The target is a bacterial 2Fe-2S iron-sulfur cluster binding domain-containing protein.

Target sequence: MERITVTFLQENGEERVLKDVETGLTLMEVGRDNGVEGIVADCGGCCDCGTCHVLVDEEWRGIVGPPNDIEASTLDLMVPTFEEGASRLSCQVELRPELDGLKVKVSTEF

Starting minibinder, the first template: PSYIERVRADPARRRFALHSIFVARRLRRRGASPERALRIMYRRLGASPERRRFIRELVRRIFYQ

Backbone model:
């Protein structure tokens, strides 16, 4: 099982650098399971409520890729801090080896 | 304790309330009917009977003032 490093910048300004993160998990699962503040995941699934919203750091946006139309619709309706190009729902981002070093900012404040 | 008191004492309930207010206001600004707003908000935010009750009251206040 390949393992990577992921960094969450929390809304309080603190960075959470998570090392040895298992690939194949979603970004949301990793953040939640490691106690990253702000990753709430209220909908229990997926893509509906926007409580797992993150802003992908500029250098990582091309590698992470854009949201599909369903995710984009959720971002547009449910997320006050939606920023086109940057915004993703972390439950929709599967961690893979190419994302080693991924940096995101948690943005779930309402 | 009353619903309002529970919301004030529980960060998760407070977050849900603020999120619901944001979404309801956005739906109203975009021209959704109260019925459509309820349907959408039930699906996206209404996982429990308590949450659905809050959403009903919120839509009533925002759309009918």
């Amino acid at each position: 099982m390949e393992r990577i490093t992921v960094t969450f910048l929390q809304e309080n300004g603190e960075e959470r650098v998570l090392k040895d993160v298992e690939t194949g998990l979603t970004l949301m699962e990793v953040g939640r399971d490691n106690g990253v503040e702000g990753i709430v995941a209220d909908c229990g699934g997926c893509c509906d409520c926007g409580t797992c919203h993150v802003l992908v750091d500029e250098e990582w946006r091309g590698i992470v890729g854009p949201p599909n139309d369903i995710e984009a619709s959720t971002l547009d309706l449910m997320v006050p801090t939606f920023e086109e190009g940057a915004s993703r729902l972390s439950c929709q981002v599967e961690l893979r080896p190419e994302l080693d070093g991924l940096k995101v900012k948690v943005s779930t404040e309402f | 304790p009353s619903y309002i008191e529970r919301v004030r004492a529980d960060p998760a309930r407070r977050r849900f309330a603020l999120h619901s207010i944001f979404v309801a206001r956005r739906l109203r600004r975009r021209g959704a009917s109260p019925e459509r707003a309820l349907r959408i908000m039930y699906r996206r935010l209404g996982a429990s009977p308590e949450r659905r009750r809050f959403i009903r009251e919120l839509v009533r206040r925002i759309f009918y003032q």

Every structure and binding effect described here is a computational prediction, not a measurement.

## Mutant 1: V23I

The V23I mutant's predicted grip on the target is looser than before. In binder helix 2, V23 rests against target L77 and M78. Isoleucine keeps only M78, and binder R44 also loses touch with L77, so the extra carbon may disturb a close fit. The template, meaning the best design so far, keeps V23.

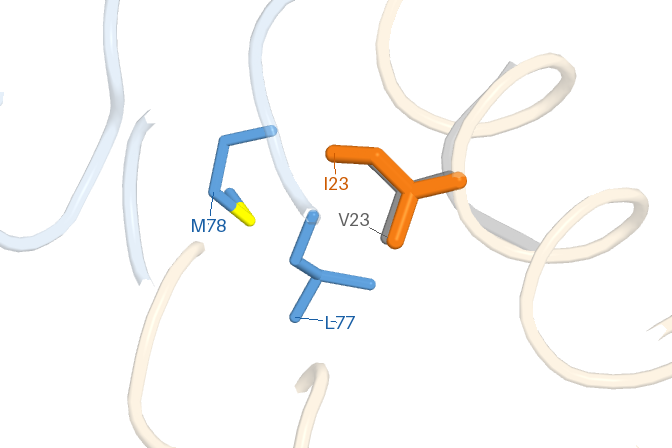
V23I beside target L77 and M78, with the old side chain gray, the new one orange and target residues blue. Each close-up shows one of several predicted models, with close polar atoms joined by dashes; a bond that most other predictions lack is treated as absent in the text.

## Mutant 2: L27Y

The L27Y mutant's modelled binding falls far short of the template's. L27, in binder helix 2, leans on target L77. The mutant cannot be placed reliably, so it is only an inference that tyrosine is too bulky or polar here. L27 stays.

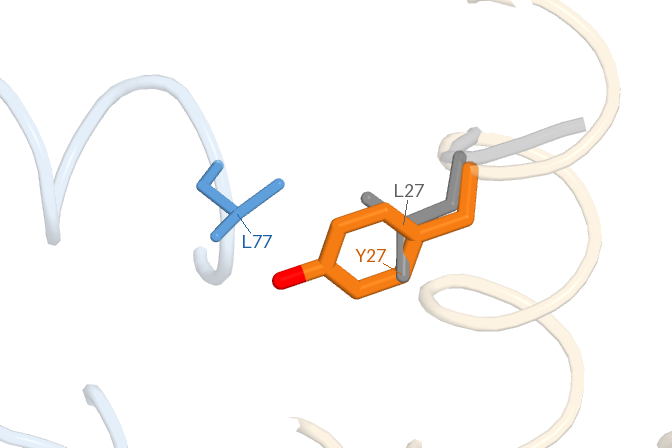
L27Y beside target L77.

## Mutant 3: R30H

Per the model, R30H probably lowers affinity sharply. R30, in binder helix 2, forms a salt bridge with target D76 and hydrogen-bonds to its backbone. The mutant's pose is uncertain, but a shorter, mostly neutral histidine seems unlikely to do either job. The edit is dropped.

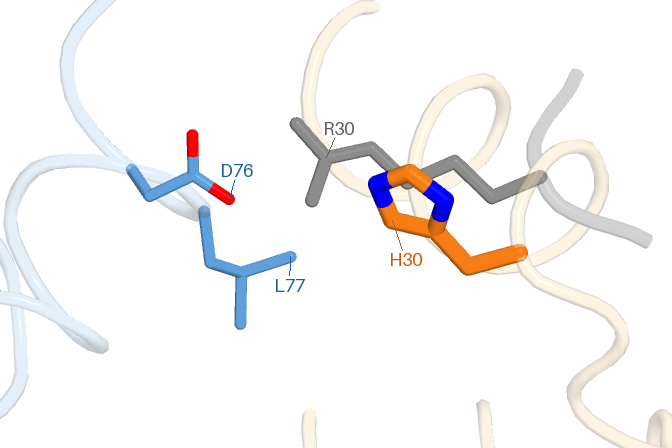
R30H with target D76 and L77.

## Mutant 4: R15K and R44E

Under R15K and R44E together, interaction with the target is predicted to be disfavoured. Binder R15, in helix 2, lies against target V40 and F110. Binder R44, in helix 3, contacts target D48, L77 and M78 and hydrogen-bonds to T74 and the D48 backbone. Glutamate could be repelled by D48, but no dependable pose emerges and neither edit is isolated. Both are discarded.

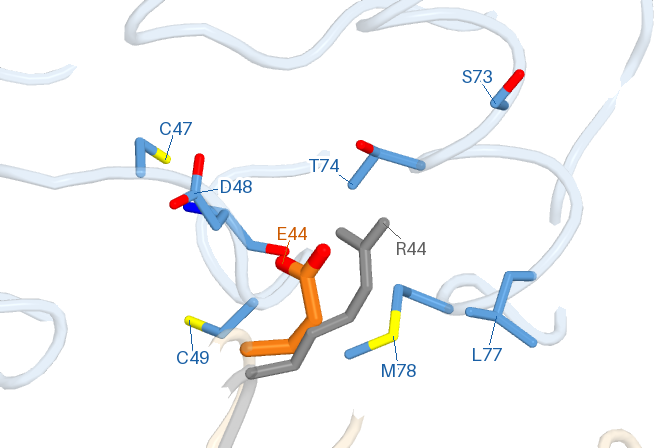
R44E among target D48, T74, L77 and M78.

## Mutant 5: R44F

Checked in silico, R44F looks like a binder downgrade. Phenylalanine retains contact with target M78 but gives up D48, T74 and L77. The ring cannot supply arginine's hydrogen bonds, which suggests that hydrophobic bulk is not enough here. The template keeps R44.

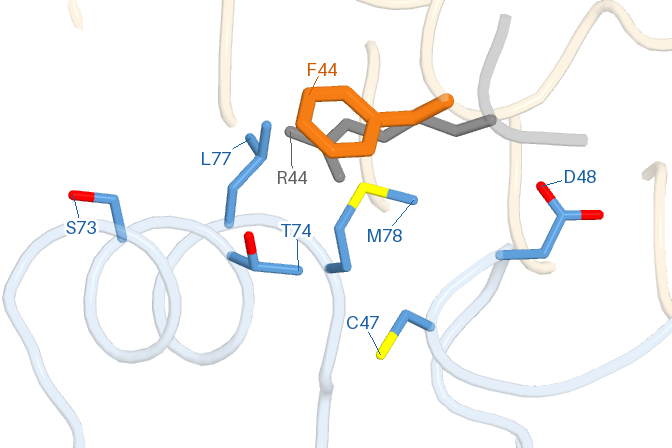
R44F with target D48, T74, L77 and M78.

## Mutant 6: L45I

With L45I in place, the binder appears to underperform the template in predicted binding. This helix 3 side chain switches its contact from target M78 to C49. The two isomers are equal in size, so shape is the likely cause: branching nearer the backbone may spoil the fit against M78. L45 is retained.

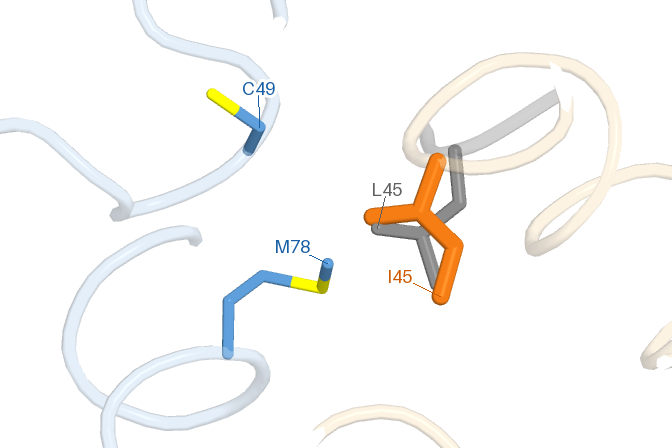
L45I near target C49 and M78.

## Mutant 7: R30N

The R30N mutant's computed hold on the target is weaker than the template's. Short, neutral asparagine loses the bonds to target D76 and finds no lasting partner. Binder R26 picks up a salt bridge with D76, apparently without making up the loss. As with histidine, reach and charge seem to be missing. R30 stays.

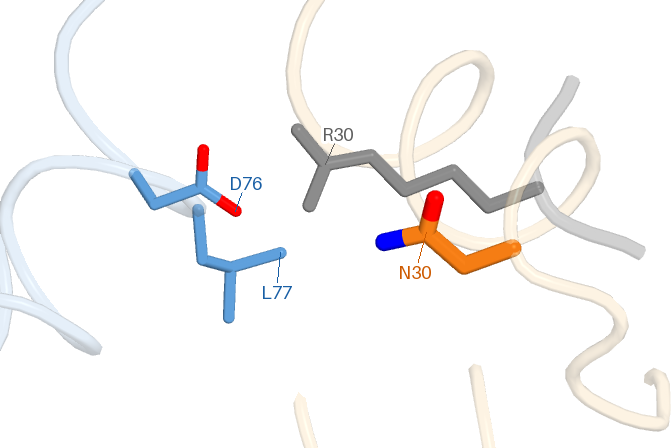
R30N beside target D76 and L77.

## Mutant 8: H19N

The H19N mutant's predicted binding underperforms the template's. H19, in binder helix 2, hydrogen-bonds to the backbone of target C49 and M78 and sits against F110. Asparagine is polar but may be too short to reach those backbone groups, although the mutant's placement is too uncertain to tell. The edit is set aside.

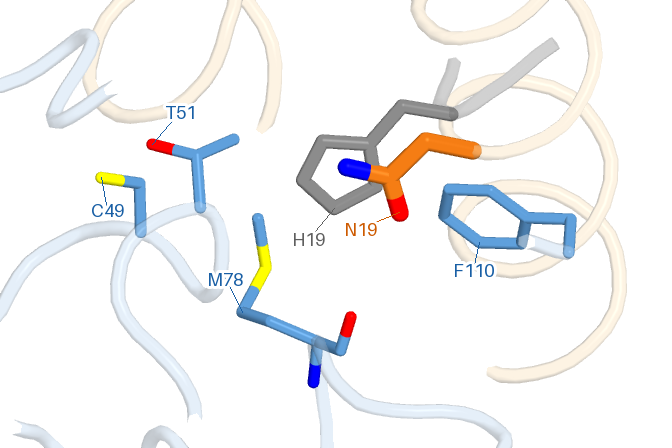
H19N with target C49, T51, M78 and F110.

## Mutant 9: R26F and L45V

Per the model, R26F with L45V probably cuts affinity by a wide margin. Binder R26, in helix 2, hydrogen-bonds to the target's D76 backbone and lies along L77, while binder L45 meets target M78. Phenylalanine cannot donate that bond, and valine may fall short of M78. No trustworthy pose results, and the loss cannot be assigned to either edit. Neither is kept.

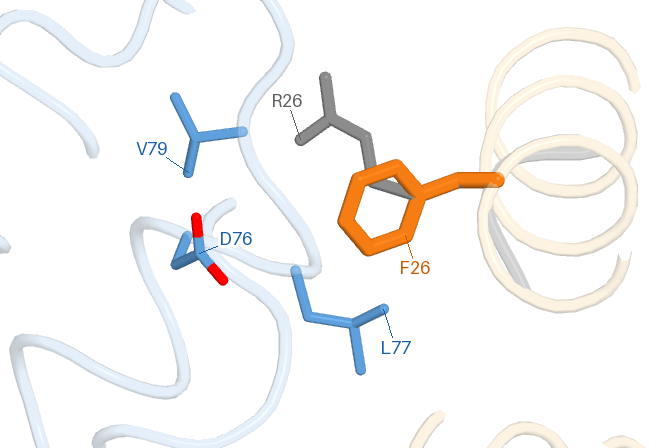
R26F laid onto the earlier design's pose, with target D76, L77 and V79.

## Mutant 10: H19V

Under H19V, interaction with the target is expected to be disfavoured. The complex is not modelled with confidence, but valine's side chain cannot hydrogen-bond to the backbone of target C49 or M78. Taken with H19N, this suggests that the position needs length as well as polarity. The template is unchanged.

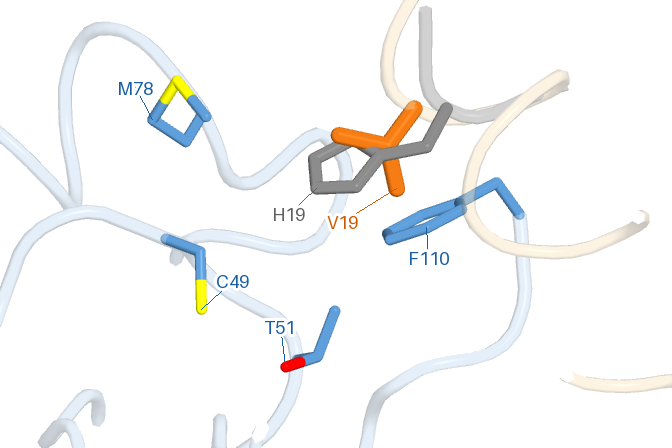
H19V among target C49, T51, M78 and F110.

## Mutant 11: L18T

Checked in silico, L18T looks like a binder upgrade. At this position in binder helix 2, both leucine and the smaller, more polar threonine only graze target F110, so the contacts do not explain the gain. The mutant becomes the template.

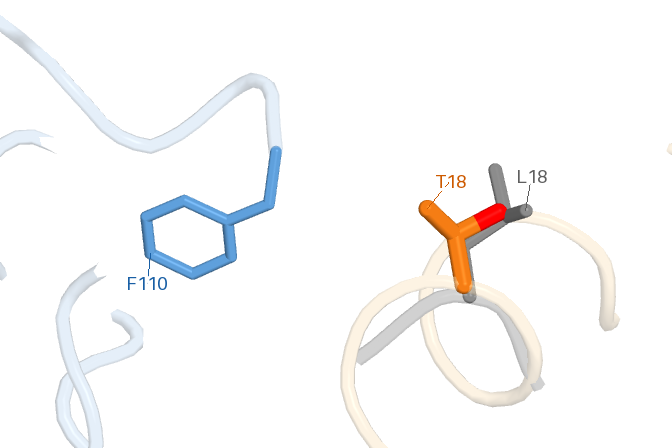
L18T beside target F110.

## Mutant 12: R26W

With R26W in place, the binder is predicted to lag far behind the new template. There, R26 has a salt bridge to target D76, a hydrogen bond to its backbone and contact with L77. Tryptophan yields no reliable pose. A bulky, uncharged ring plausibly suits this acidic spot poorly, which is consistent with the mutant containing R26F. The edit is dropped.

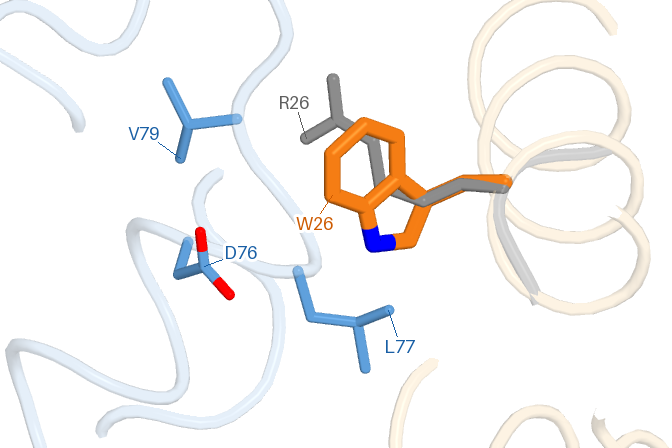
R26W laid onto the earlier design's pose, with target D76, L77 and V79.

## Mutant 13: H19Q

The H19Q mutant's modelled grip on the target is tighter than before. In the current template, H19 touches target F110 and hydrogen-bonds only to the M78 backbone. Glutamine keeps these contacts, restores the bond to the C49 backbone and settles against M78. Elsewhere, binder R15 gains a salt bridge with target E109, and binder R15 and T18 both gain packing against F110.

Glutamine's flexible amide reaches one carbon further than asparagine's and offers hydrogen bonding that valine lacks, which may explain their different outcomes. H19Q joins L18T in the template.

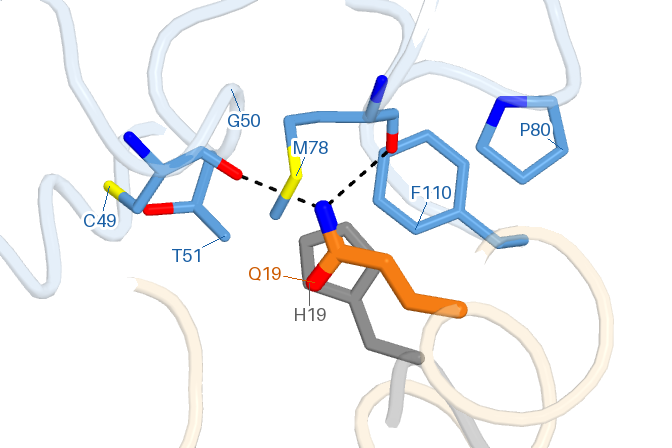
H19Q with target C49, M78, F110 and their neighbours.

## Mutant 14: R44Q

The R44Q mutant's computed binding trails the template's by a long way. Glutamine still contacts target D48 and M78 and bonds to the D48 backbone. It loses the salt bridge that R44 makes with D48 in this template, along with the T74 hydrogen bond and the L77 contact. As with glutamate and phenylalanine, arginine's mix of charge, reach and hydrogen bonding seems hard to replace. R44 stays.

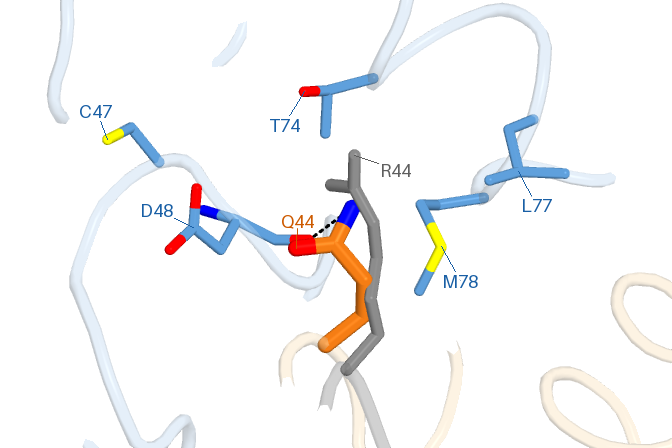
R44Q among target D48, T74, L77 and M78.

## Mutant 15: R26K

Per the model, R26K probably boosts affinity for the target. Lysine preserves the salt bridge and backbone hydrogen bond with target D76, as well as the contact with L77. Unlike the aromatic replacements, it remains flexible and positive, which likely explains why it fits. The unchanged contacts do not show why it beats arginine. The template takes on K26.

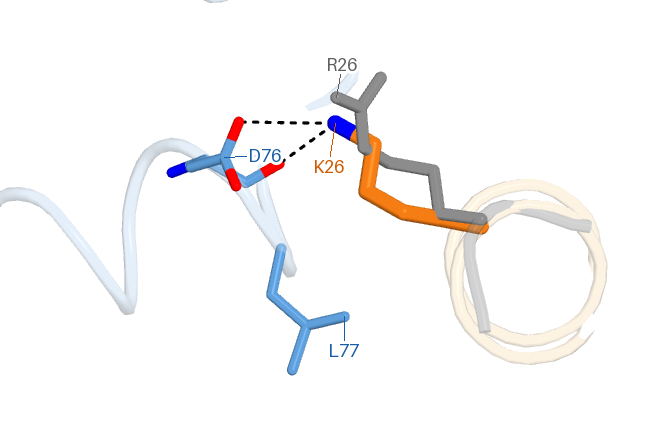
R26K beside target D76 and L77.

## Mutant 16: R15S and A47N

Under R15S and A47N together, interaction with the target is predicted to be favoured. In the template, R15 lies against target V40, T108 and F110 and hydrogen-bonds to the T108 backbone. Serine contacts only F110, bonding to that residue's backbone instead. In a binder loop, A47 has no stable target partner, whereas N47 just brushes target D42. Binder R44 also regains contact with target L77. Neither edit is tested alone, so the gain belongs to the pair, and both are carried forward.

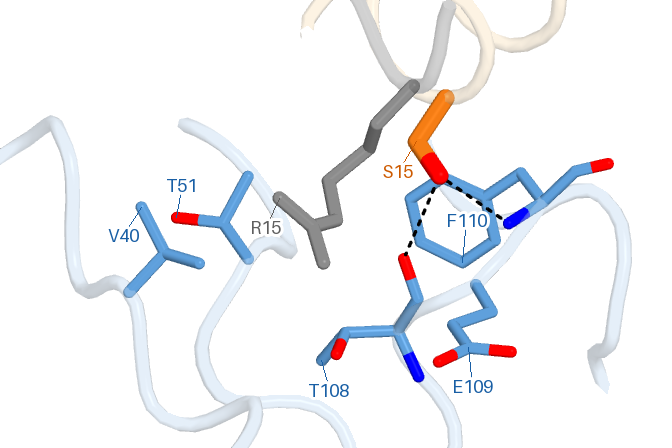
R15S with target V40, T108, E109 and F110.

## The resulting design

The best design combines R15S, L18T, H19Q, R26K and A47N. It is predicted to bind far better than the starting design, and its interface is modelled with confidence.

Final sequence: PSYIERVRADPARRSFATQSIFVARKLRRRGASPERALRIMYRRLGNSPERRRFIRELVRRIFYQ

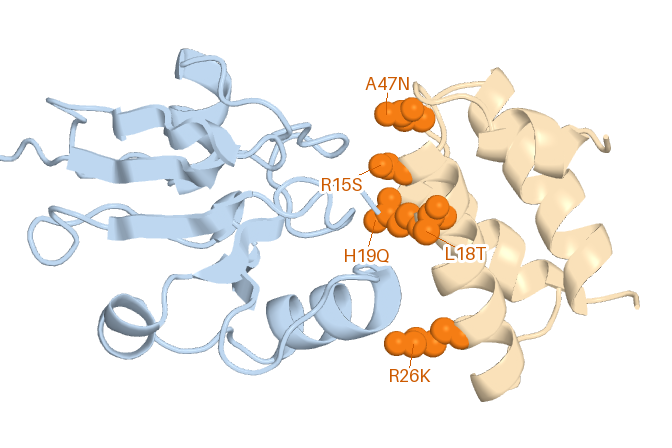
The whole final complex, with the target pale blue, the binder pale orange and side chains that differ from the start as orange spheres.

## What the target wants

The predictions favour a close hydrophobic fit around target L77 and M78, supplied by binder F22, V23, L27 and L45. F22, which is never varied, also extends to target V79 and P80.

Around that patch, they favour long, positive side chains facing the target's aspartates. Binder K26 and R30 pair with D76, and binder R44 pairs with D48 while also reaching T74, L77 and M78. Binder R43 and R51, likewise unvaried, form salt bridges with D48 and D42 respectively.

At binder position 19, the preference is for a polar side chain long enough to bond to the backbone of target C49 and M78, with glutamine the best of those tried. Small, polar S15 and T18 on the binder sit against target F110, although serine's own contribution and the reason for threonine's benefit remain unresolved.

The predictions argue against aromatic replacements at binder positions 26, 27 and 44, loss of positive charge at 26, 30 or 44, isoleucine at 23 or 45, and short side chains at 19.